The target was a reactive intermediate/imine deaminase, a member of an enzyme family that clears reactive enamines and imines formed in metabolism. The site combined a strand near its N terminus, the proline-rich loop that follows, and small parts of another loop and a helix.

Target sequence: MKEVLFSKDAPVPIGPYSQAIKTGNLIFLSGQIGINPSTGSLFTTLEEQFHQIMKNIQAILKISNASLDSIIKTTIFITNMSEFPQINDLYKQYFTSSFPARSTVEVSKLPKSALIEIEAIAWAP

Starting nanobody (VHH): EVQLVESGGGVVQPGRSLRLSCAASGFSVSMAMMHWVRQAPGKGLEWIGNIVGEGFTEYNPSLKSLVTISRDDSTNTLYLQMNSLRAEDTAIYYCARGYGAIYKGTNLYIKADYWGKGTLVTVSS

Predicted starting complex, target first:
């Protein structure tokens, strides 16, 4: 059984993909960039993009009554590894008791010239 | 307040074409996953197709050659074009705003938070 998740409070897909797919107790979220879902515009700063990414992920997870605490894995794509300490400071604000498994990778470019992209896997029994 | 109003139904001869409209208010159709669904007399709901994002469509395989879904973002209106109509196409046709879909075998079940009242299409000579 495959379930497509769609939230009006996250950016609509800009290509042939779903915001998330749930199968069994696992939710696979597409990578999110800091686009304001109301305007379709990318926020300018790393901090603004980070907070918007987390809001987008929350909105998608809410479709299955899941929360950020349901996340078990994140992969963070950034264009500048020197921002790693700032990313850690922002990241820790969103998790309460245990942190997801995580990878952080520097890439040459991201869609729409974003500074950061985060994809997630969640567990929602 | 979210509203969906279907129109364009009526009596039509077999073999003809018909275009249905769904006027939306209270949200932008370009920021939503929108479905067309029909219910023939004495039958359950049958999913016709959807449109999401930049105009990405998906159709019920049994209807794919007979229908086209489109939308006009400037008038906030969803369309269903139906061709080569047959008596079995007699049904109440609904538009709906979705937040997901469940694929189980060959069956698809939409998850929707708002439905229109429907428009009746009767195909008879």
């Amino acid at each position: 059984m495959k379930e497509v998740l769609f939230s009006k409070d996250a950016p609509v897909p800009i290509g042939p993909y779903s915001q998330a797919i749930k199968t069994g107790n696992l939710i696979f979220l597409s990578g999110q960039i800091g686009i304001n879902p109301s305007t379709g515009s990318l926020f300018t700063t790393l901090e603004e993009q980070f907070h918007q990414i987390m809001k987008n992920i929350q909105a998608i997870l809410k479709i299955s009554n899941a929360s950020l605490d349901s996340i078990i894995k994140t992969t963070i794509f950034i264009t500048n590894m020197s921002e790693f300490p700032q990313i850690n400071d922002l990241y820790k604000q969103y998790f309460t008791s245990s942190f997801p498994a995580r990878s952080t990778v520097e890439v040459s470019k991201l869609p729409k010239s974003a500074l950061i992209e985060i994809e997630a896997i969640a567990w929602a029994p | 307040e979210v509203q969906l109003v279907e129109s364009g139904g009526g009596v039509v001869q077999p073999g003809r074409s018909l275009r249905l409209s769904c006027a939306a208010s209270g949200f932008s159709v370009s920021m939503a996953m929108m479905h067309w669904v029909r219910q023939a007399p004495g039958k359950g709901l049958e999913w016709i197709g959807n449109i999401v994002g930049e105009g990405f469509t998906e159709y019920n395989p049994s209807l794919k050659s007979l229908v086209t879904i489109s939308r006009d973002d400037s008038t906030n209106t969803l369309y269903l074009q139906m061709n080569s109509l047959r008596a079995e196409d007699t049904a109440i046709y609904y538009c709906a705003r979705g937040y997901g879909a469940i694929y189980k075998g060959t069956n698809l079940y939409i998850k929707a938070d708002y439905w229109g009242k429907g428009t009746l299409v009767t195909v008879s000579s």

Every effect on binding described here came from a calculated assessment of modelled structures, with nothing measured. Residues are numbered sequentially along each chain, not by an antibody scheme.

In the starting model, the binder's CDR3 lay along the target strand, with Tyr99, Ala101 and Tyr103 forming backbone hydrogen bonds to target Phe6, Val4 and Lys2, respectively. Binder Met33 and Val52 rested against target Phe6, while binder Phe56 covered the proline-rich loop. Each trial was built on and compared with the template, the best design up to that point.

## Trial 1: A32V and G98D

Binder Ala32 in CDR1 and Gly98 in CDR3 both grazed target Phe6, and the alanine also brushed target Val12. Basically, A32V with G98D pushed predicted binding sharply downward, and both were dropped. No reliable pose emerged. Larger side chains may not have fitted here, and burying an aspartate is generally costly.

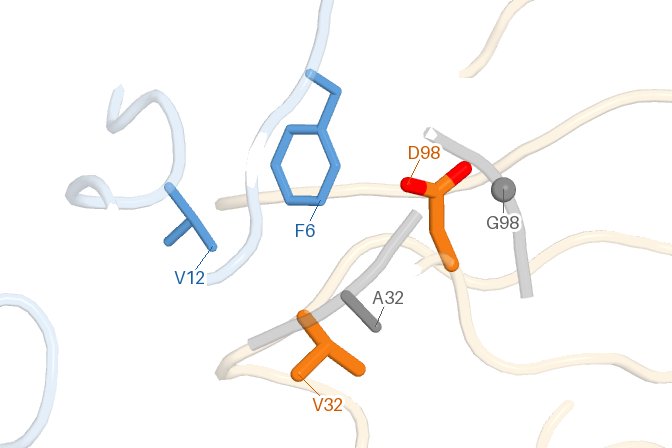
G98D and A32V, with old side chains in gray, new ones in orange, and target Phe6 and Val12 in blue. Dashes in these pictures mark polar contacts in a single prediction; the description keeps to bonds found in a majority of the models.

## Trial 2: M31R and Y99G

Binder Met31 lightly touched target Phe6, Lys8, Val12 and Pro37, while binder Tyr99 bonded to the strand and leaned on target Ile63. There was reason to expect much weaker binding from M31R with Y99G, so the template stayed. The variant could not be placed with confidence. Glycine may have loosened CDR3, or arginine may have been repelled by target Lys8.

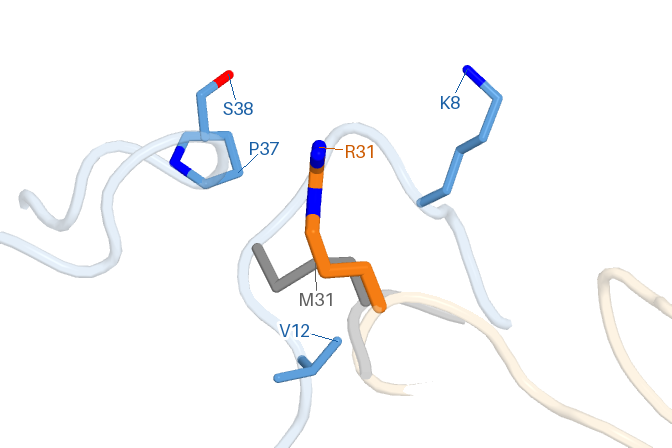
M31R beside target Lys8, Val12, Pro37 and Ser38.

## Trial 3: M31F and A32Y

These substitutions put aromatic rings at two CDR1 positions that had skimmed the surface around target Phe6 and Val12. Once they were made, the modelled interaction was severely undermined, and neither was kept. With no dependable pose to inspect, crowding was only a possible explanation.

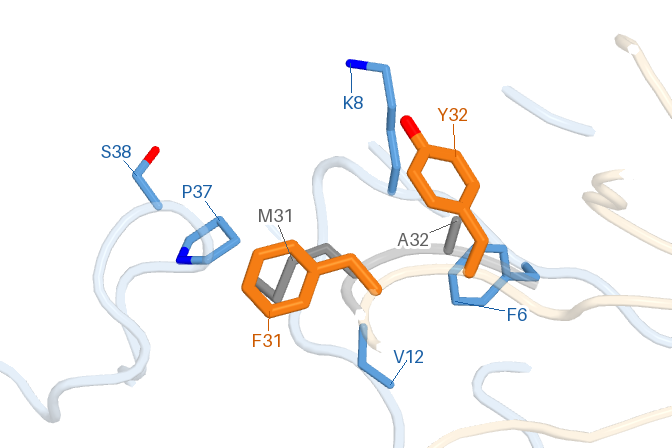
M31F and A32Y near target Phe6, Lys8, Val12, Pro37 and Ser38.

## Trial 4: A101V

Binder Ala101 held target Val4 through a backbone hydrogen bond. A101V pushed predicted binding upward and entered the template. Valine kept the bond and also packed against target Val4. This added nonpolar contact probably explained the gain, perhaps helped by valine's preference for an extended backbone.

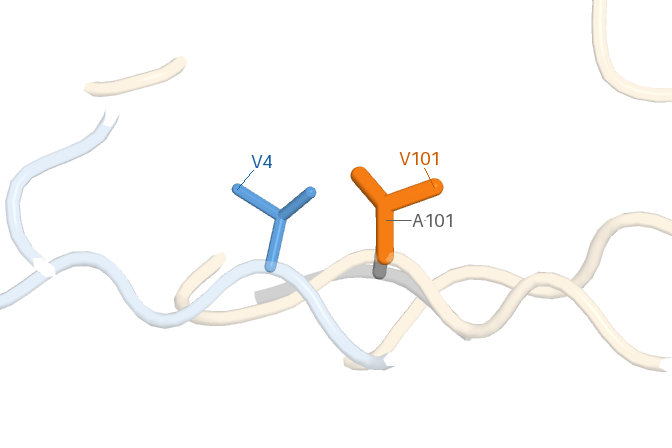
A101V opposite target Val4.

## Trial 5: F56M and I102W

Binder Phe56 in CDR2 lay over target Ile14, Gly15 and Pro16, and binder Ile102 sat against target Met1 and Glu3. F56M with I102W was expected to make binding far weaker and was set aside. The model settled on no trustworthy arrangement. Tryptophan may have been too bulky beside the strand, though its effect could not be separated from methionine's.

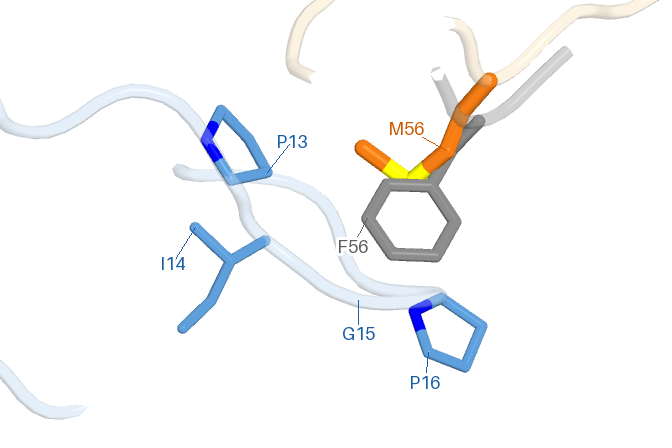
F56M beside target Pro13, Ile14, Gly15 and Pro16.

## Trial 6: V101K and I102N

Binder Val101 bonded to and packed against target Val4, while its neighbour Ile102 met target Met1 and Glu3. Once V101K and I102N were made, the predicted interaction was greatly weakened, leaving the template unchanged. No convincing pose remained. Two polar replacements plausibly removed the nonpolar packing that supported the paired strands.

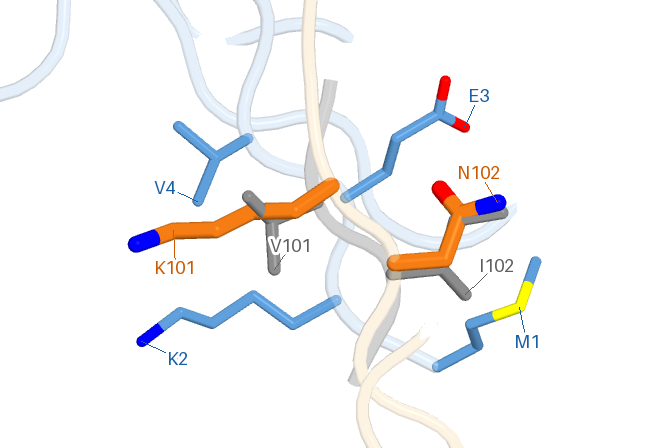
V101K and I102N along target Met1, Lys2, Glu3 and Val4.

## Trial 7: I102F

This substitution changed only the binder isoleucine resting on target Met1 and Glu3. Basically, I102F drove computed binding steeply downward, and it was discarded. The binder's placement became uncertain. Since phenylalanine is also hydrophobic, the position seemed to depend on isoleucine's size or branched shape.

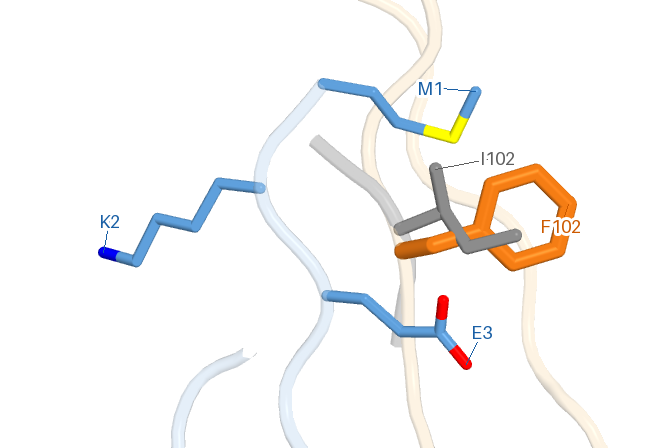
I102F next to target Met1, Lys2 and Glu3.

## Trial 8: M33V and R97Q

Binder Met33 pressed against target Phe6, and binder Arg97 just reached target Lys8. There was reason to expect that M33V with R97Q made binding much weaker, so neither was retained. The complex could not be modelled reliably. Valine may have fallen short of the target's ring, or losing arginine may have disturbed the base of CDR3.

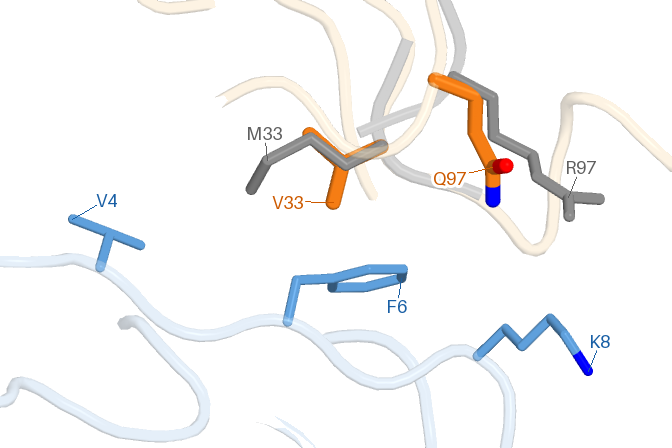
M33V and R97Q laid onto the template's pose, with target Val4, Phe6 and Lys8.

## Trial 9: E54G and G100A

Binder Glu54 lay against target Ile14, and binder Gly100 grazed target Val4. Once E54G and G100A were made, the modelled interaction was undermined, and the template stood.

The new Gly54 formed a backbone hydrogen bond with target Pro13, and Ala100 brushed target Glu3, Val4 and Leu5. However, position 54 no longer packed against target Ile14, nor binder Val101 against target Val4. Those losses apparently outweighed the new bond.

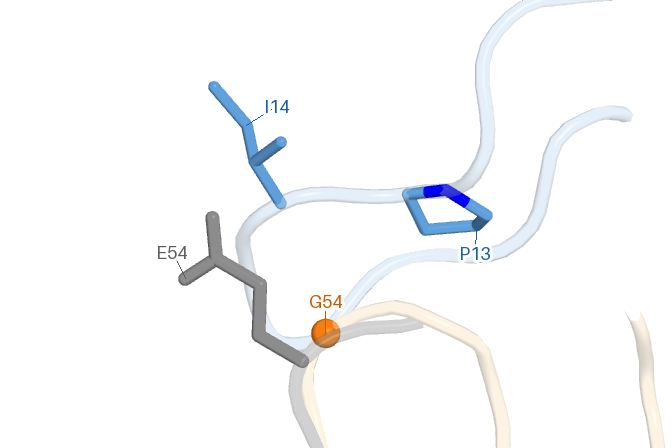
E54G beside target Pro13 and Ile14.

## Trial 10: S30F and F56I

Binder Ser30 made glancing contact with target Val12, while binder Phe56 covered target Ile14 through Pro16. S30F with F56I moved predicted binding essentially nowhere, and the pair was not adopted.

Phe30 remained peripheral. Ile56 kept target Gly15 and Pro16 but exchanged Ile14 for Pro13, and binder Glu54 gained a backbone hydrogen bond to that proline. The target loop thus seemed to accept an aliphatic partner, at least in this combination.

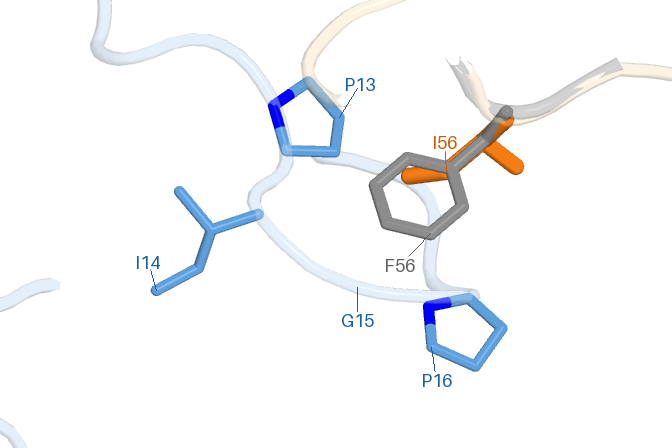
F56I against target Pro13, Ile14, Gly15 and Pro16.

## Trial 11: F56Q and I102Y

These substitutions replaced binder Phe56, on the proline-rich loop, and binder Ile102, against target Met1 and Glu3. Far weaker binding was expected of the pair, and it was dropped. No credible pose was found. Given the result for I102F, another ring at position 102 could have been enough, leaving glutamine's role unclear.

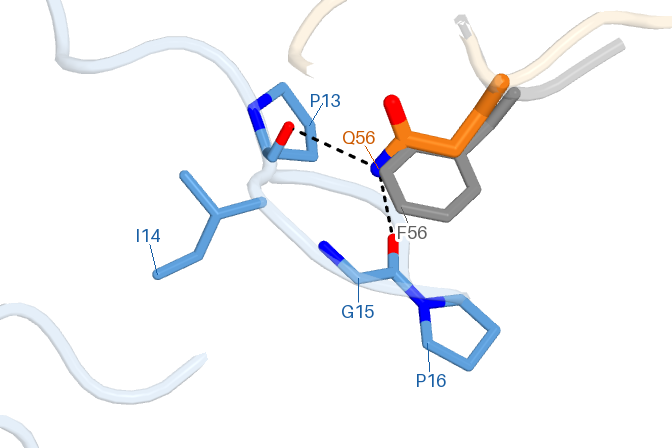
F56Q near target Pro13, Ile14, Gly15 and Pro16.

## Trial 12: G100A and K104D

Binder Gly100 scarcely met target Val4, and binder Lys104 rested on target Met1. Once G100A and K104D were made, the predicted interaction was strengthened, and both joined the template.

Ala100 lightly touched target Val4 and Leu5, while Asp104 only grazed target Met1, so the contacts did not readily explain the gain. Alanine may have stiffened CDR3, or an acidic group may have suited the target's positively charged N terminus. G100A had also appeared in the unfavorable trial 9, and neither trial isolated its effect.

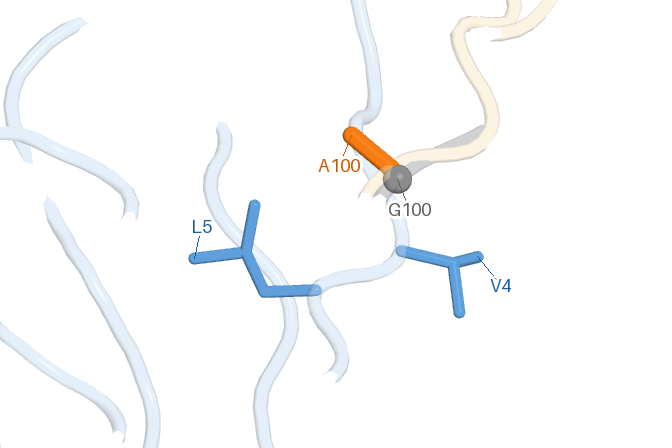
G100A beside target Val4 and Leu5.

## Trial 13: M33Y and V101E

Binder Met33 and Val101 packed against target Phe6 and Val4, respectively. Basically, M33Y with V101E pushed computed binding far downward, and both were rejected. The new residues kept those contacts and the backbone bond at position 101, but binder Tyr103 lost its packing against target Lys2 and Val4. The cost may therefore have arisen partly farther along the strand.

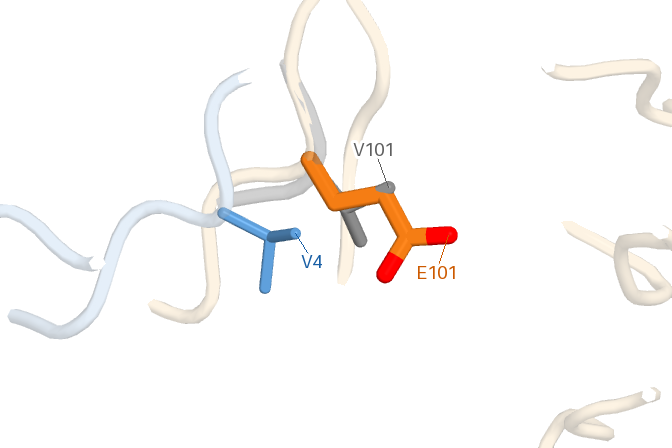
V101E opposite target Val4.

## Trial 14: G53N and F56D

Binder Gly53 skimmed target Val12 and Pro13, close to where binder Phe56 covered the loop. There was reason to expect much weaker binding with G53N and F56D, so the template was kept. The pose was unresolved. Aspartate was probably a poor match for this nonpolar loop, and asparagine may have crowded the space left by glycine.

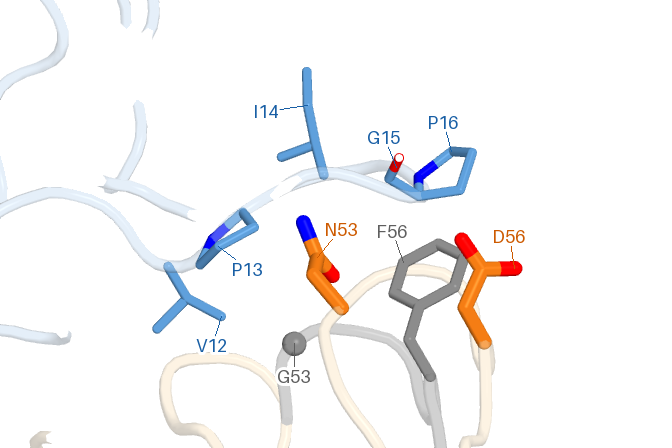
F56D and G53N along the target loop from Val12 to Pro16.

## Trial 15: Y99L and V101T

Besides bonding to the strand, binder Tyr99 and Val101 leaned on target Ile63 and Val4, respectively. Once Y99L and V101T were made, the modelled interaction was weakened, and neither went forward.

Both backbone bonds survived, and leucine still reached target Ile63. Yet neither Thr101 nor binder Tyr103 packed against target Val4. Threonine resembles valine in shape but is more polar, so poorer cover of that target residue was a likely contributor.

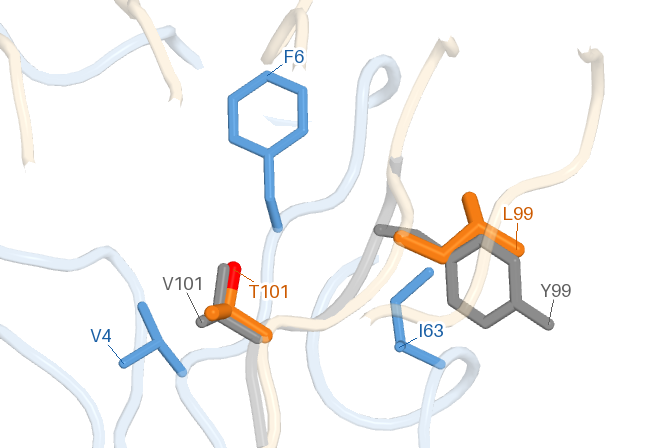
Y99L and V101T with target Val4, Phe6 and Ile63.

## Trial 16: F56W and V101W

Tryptophan replaced binder Phe56, over target Ile14 through Pro16, and binder Val101, against target Val4. The pair sent predicted binding sharply downward and was discarded.

Trp101 kept valine's contacts, and binder Ala100 gained packing against target Glu3. However, Trp56 lost target Ile14, and binder Tyr103 no longer packed against target Lys2 and Val4. The larger rings may have fitted only by displacing useful contacts.

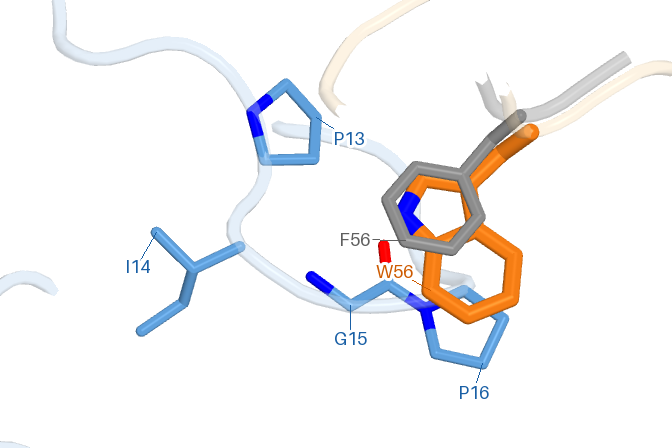
F56W over target Pro13, Ile14, Gly15 and Pro16.

## Trial 17: M31L and D104E

Binder Met31 brushed target Phe6, Lys8, Val12 and Pro37, and binder Asp104 just reached target Met1. There was reason to expect that M31L with D104E made binding stronger, and this variant became the template.

Leu31 kept the light contacts and added one with target Ser38, while Glu104 packed against target Met1. Glutamate's extra methylene plausibly supplied reach while preserving the charge, although either substitution could have produced the gain.

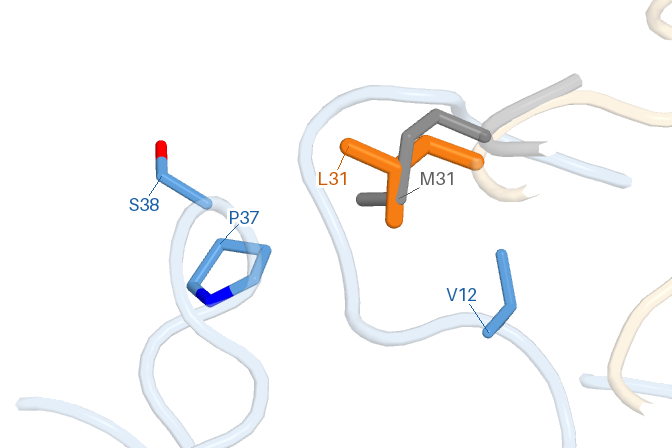
M31L near target Val12, Pro37 and Ser38.

## Trial 18: M33L and G98W

Binder Met33 rested on target Phe6, which binder Gly98 touched only lightly. Once M33L and G98W were made, the predicted interaction was severely undermined, and the template stayed. No reliable complex emerged. As in trial 1, position 98 may have lacked room for a side chain, though leucine could also have contributed.

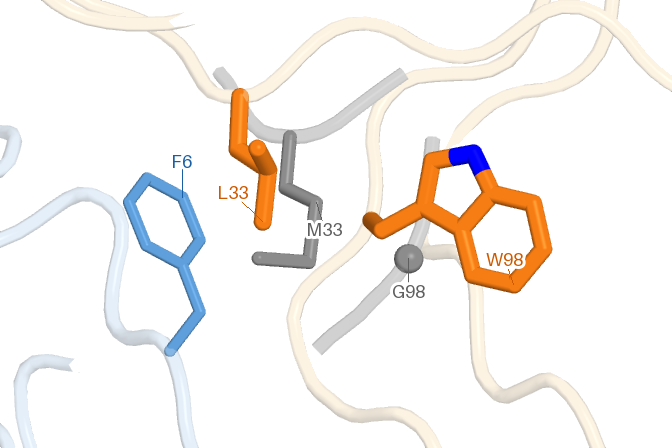
M33L and G98W around target Phe6.

## The final design and the target's preferences

The best design came from trial 17 and differed from the start by M31L, G100A, A101V and K104E. Its predicted binding was far better than that of the starting nanobody, and its interface was modelled with moderate confidence.

Final sequence: EVQLVESGGGVVQPGRSLRLSCAASGFSVSLAMMHWVRQAPGKGLEWIGNIVGEGFTEYNPSLKSLVTISRDDSTNTLYLQMNSLRAEDTAIYYCARGYAVIYEGTNLYIKADYWGKGTLVTVSS

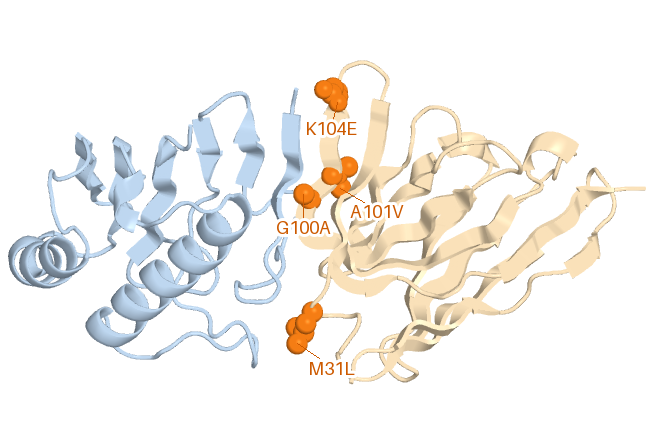
The final complex, with the target in pale blue, the binder in pale orange, and side chains that differ from the start as orange spheres.

The predictions favored a CDR3 paired with the target strand through the backbones of binder positions 99, 101 and 103, with closely fitting side chains around those bonds. That meant tyrosine at 99 against target Ile63, compact nonpolar valine at 101 against target Val4, isoleucine at 102 against target Met1 and Glu3, and tyrosine at 103 over target Lys2 and Val4. Leucine at 31, alanine at 100 and glutamate at 104 were favored too, though only tested in pairs. Elsewhere, the preferred models kept binder Met33 and Val52 on target Phe6, and a hydrophobic residue, phenylalanine or possibly isoleucine, at 56 on the proline-rich loop.

The clearest feature to avoid was an aromatic ring at binder position 102. Paired substitutions also argued against polar or very bulky residues at 56 and 101, against replacing Met33, and against enlarging the binder's small Ala32, Gly53 and Gly98.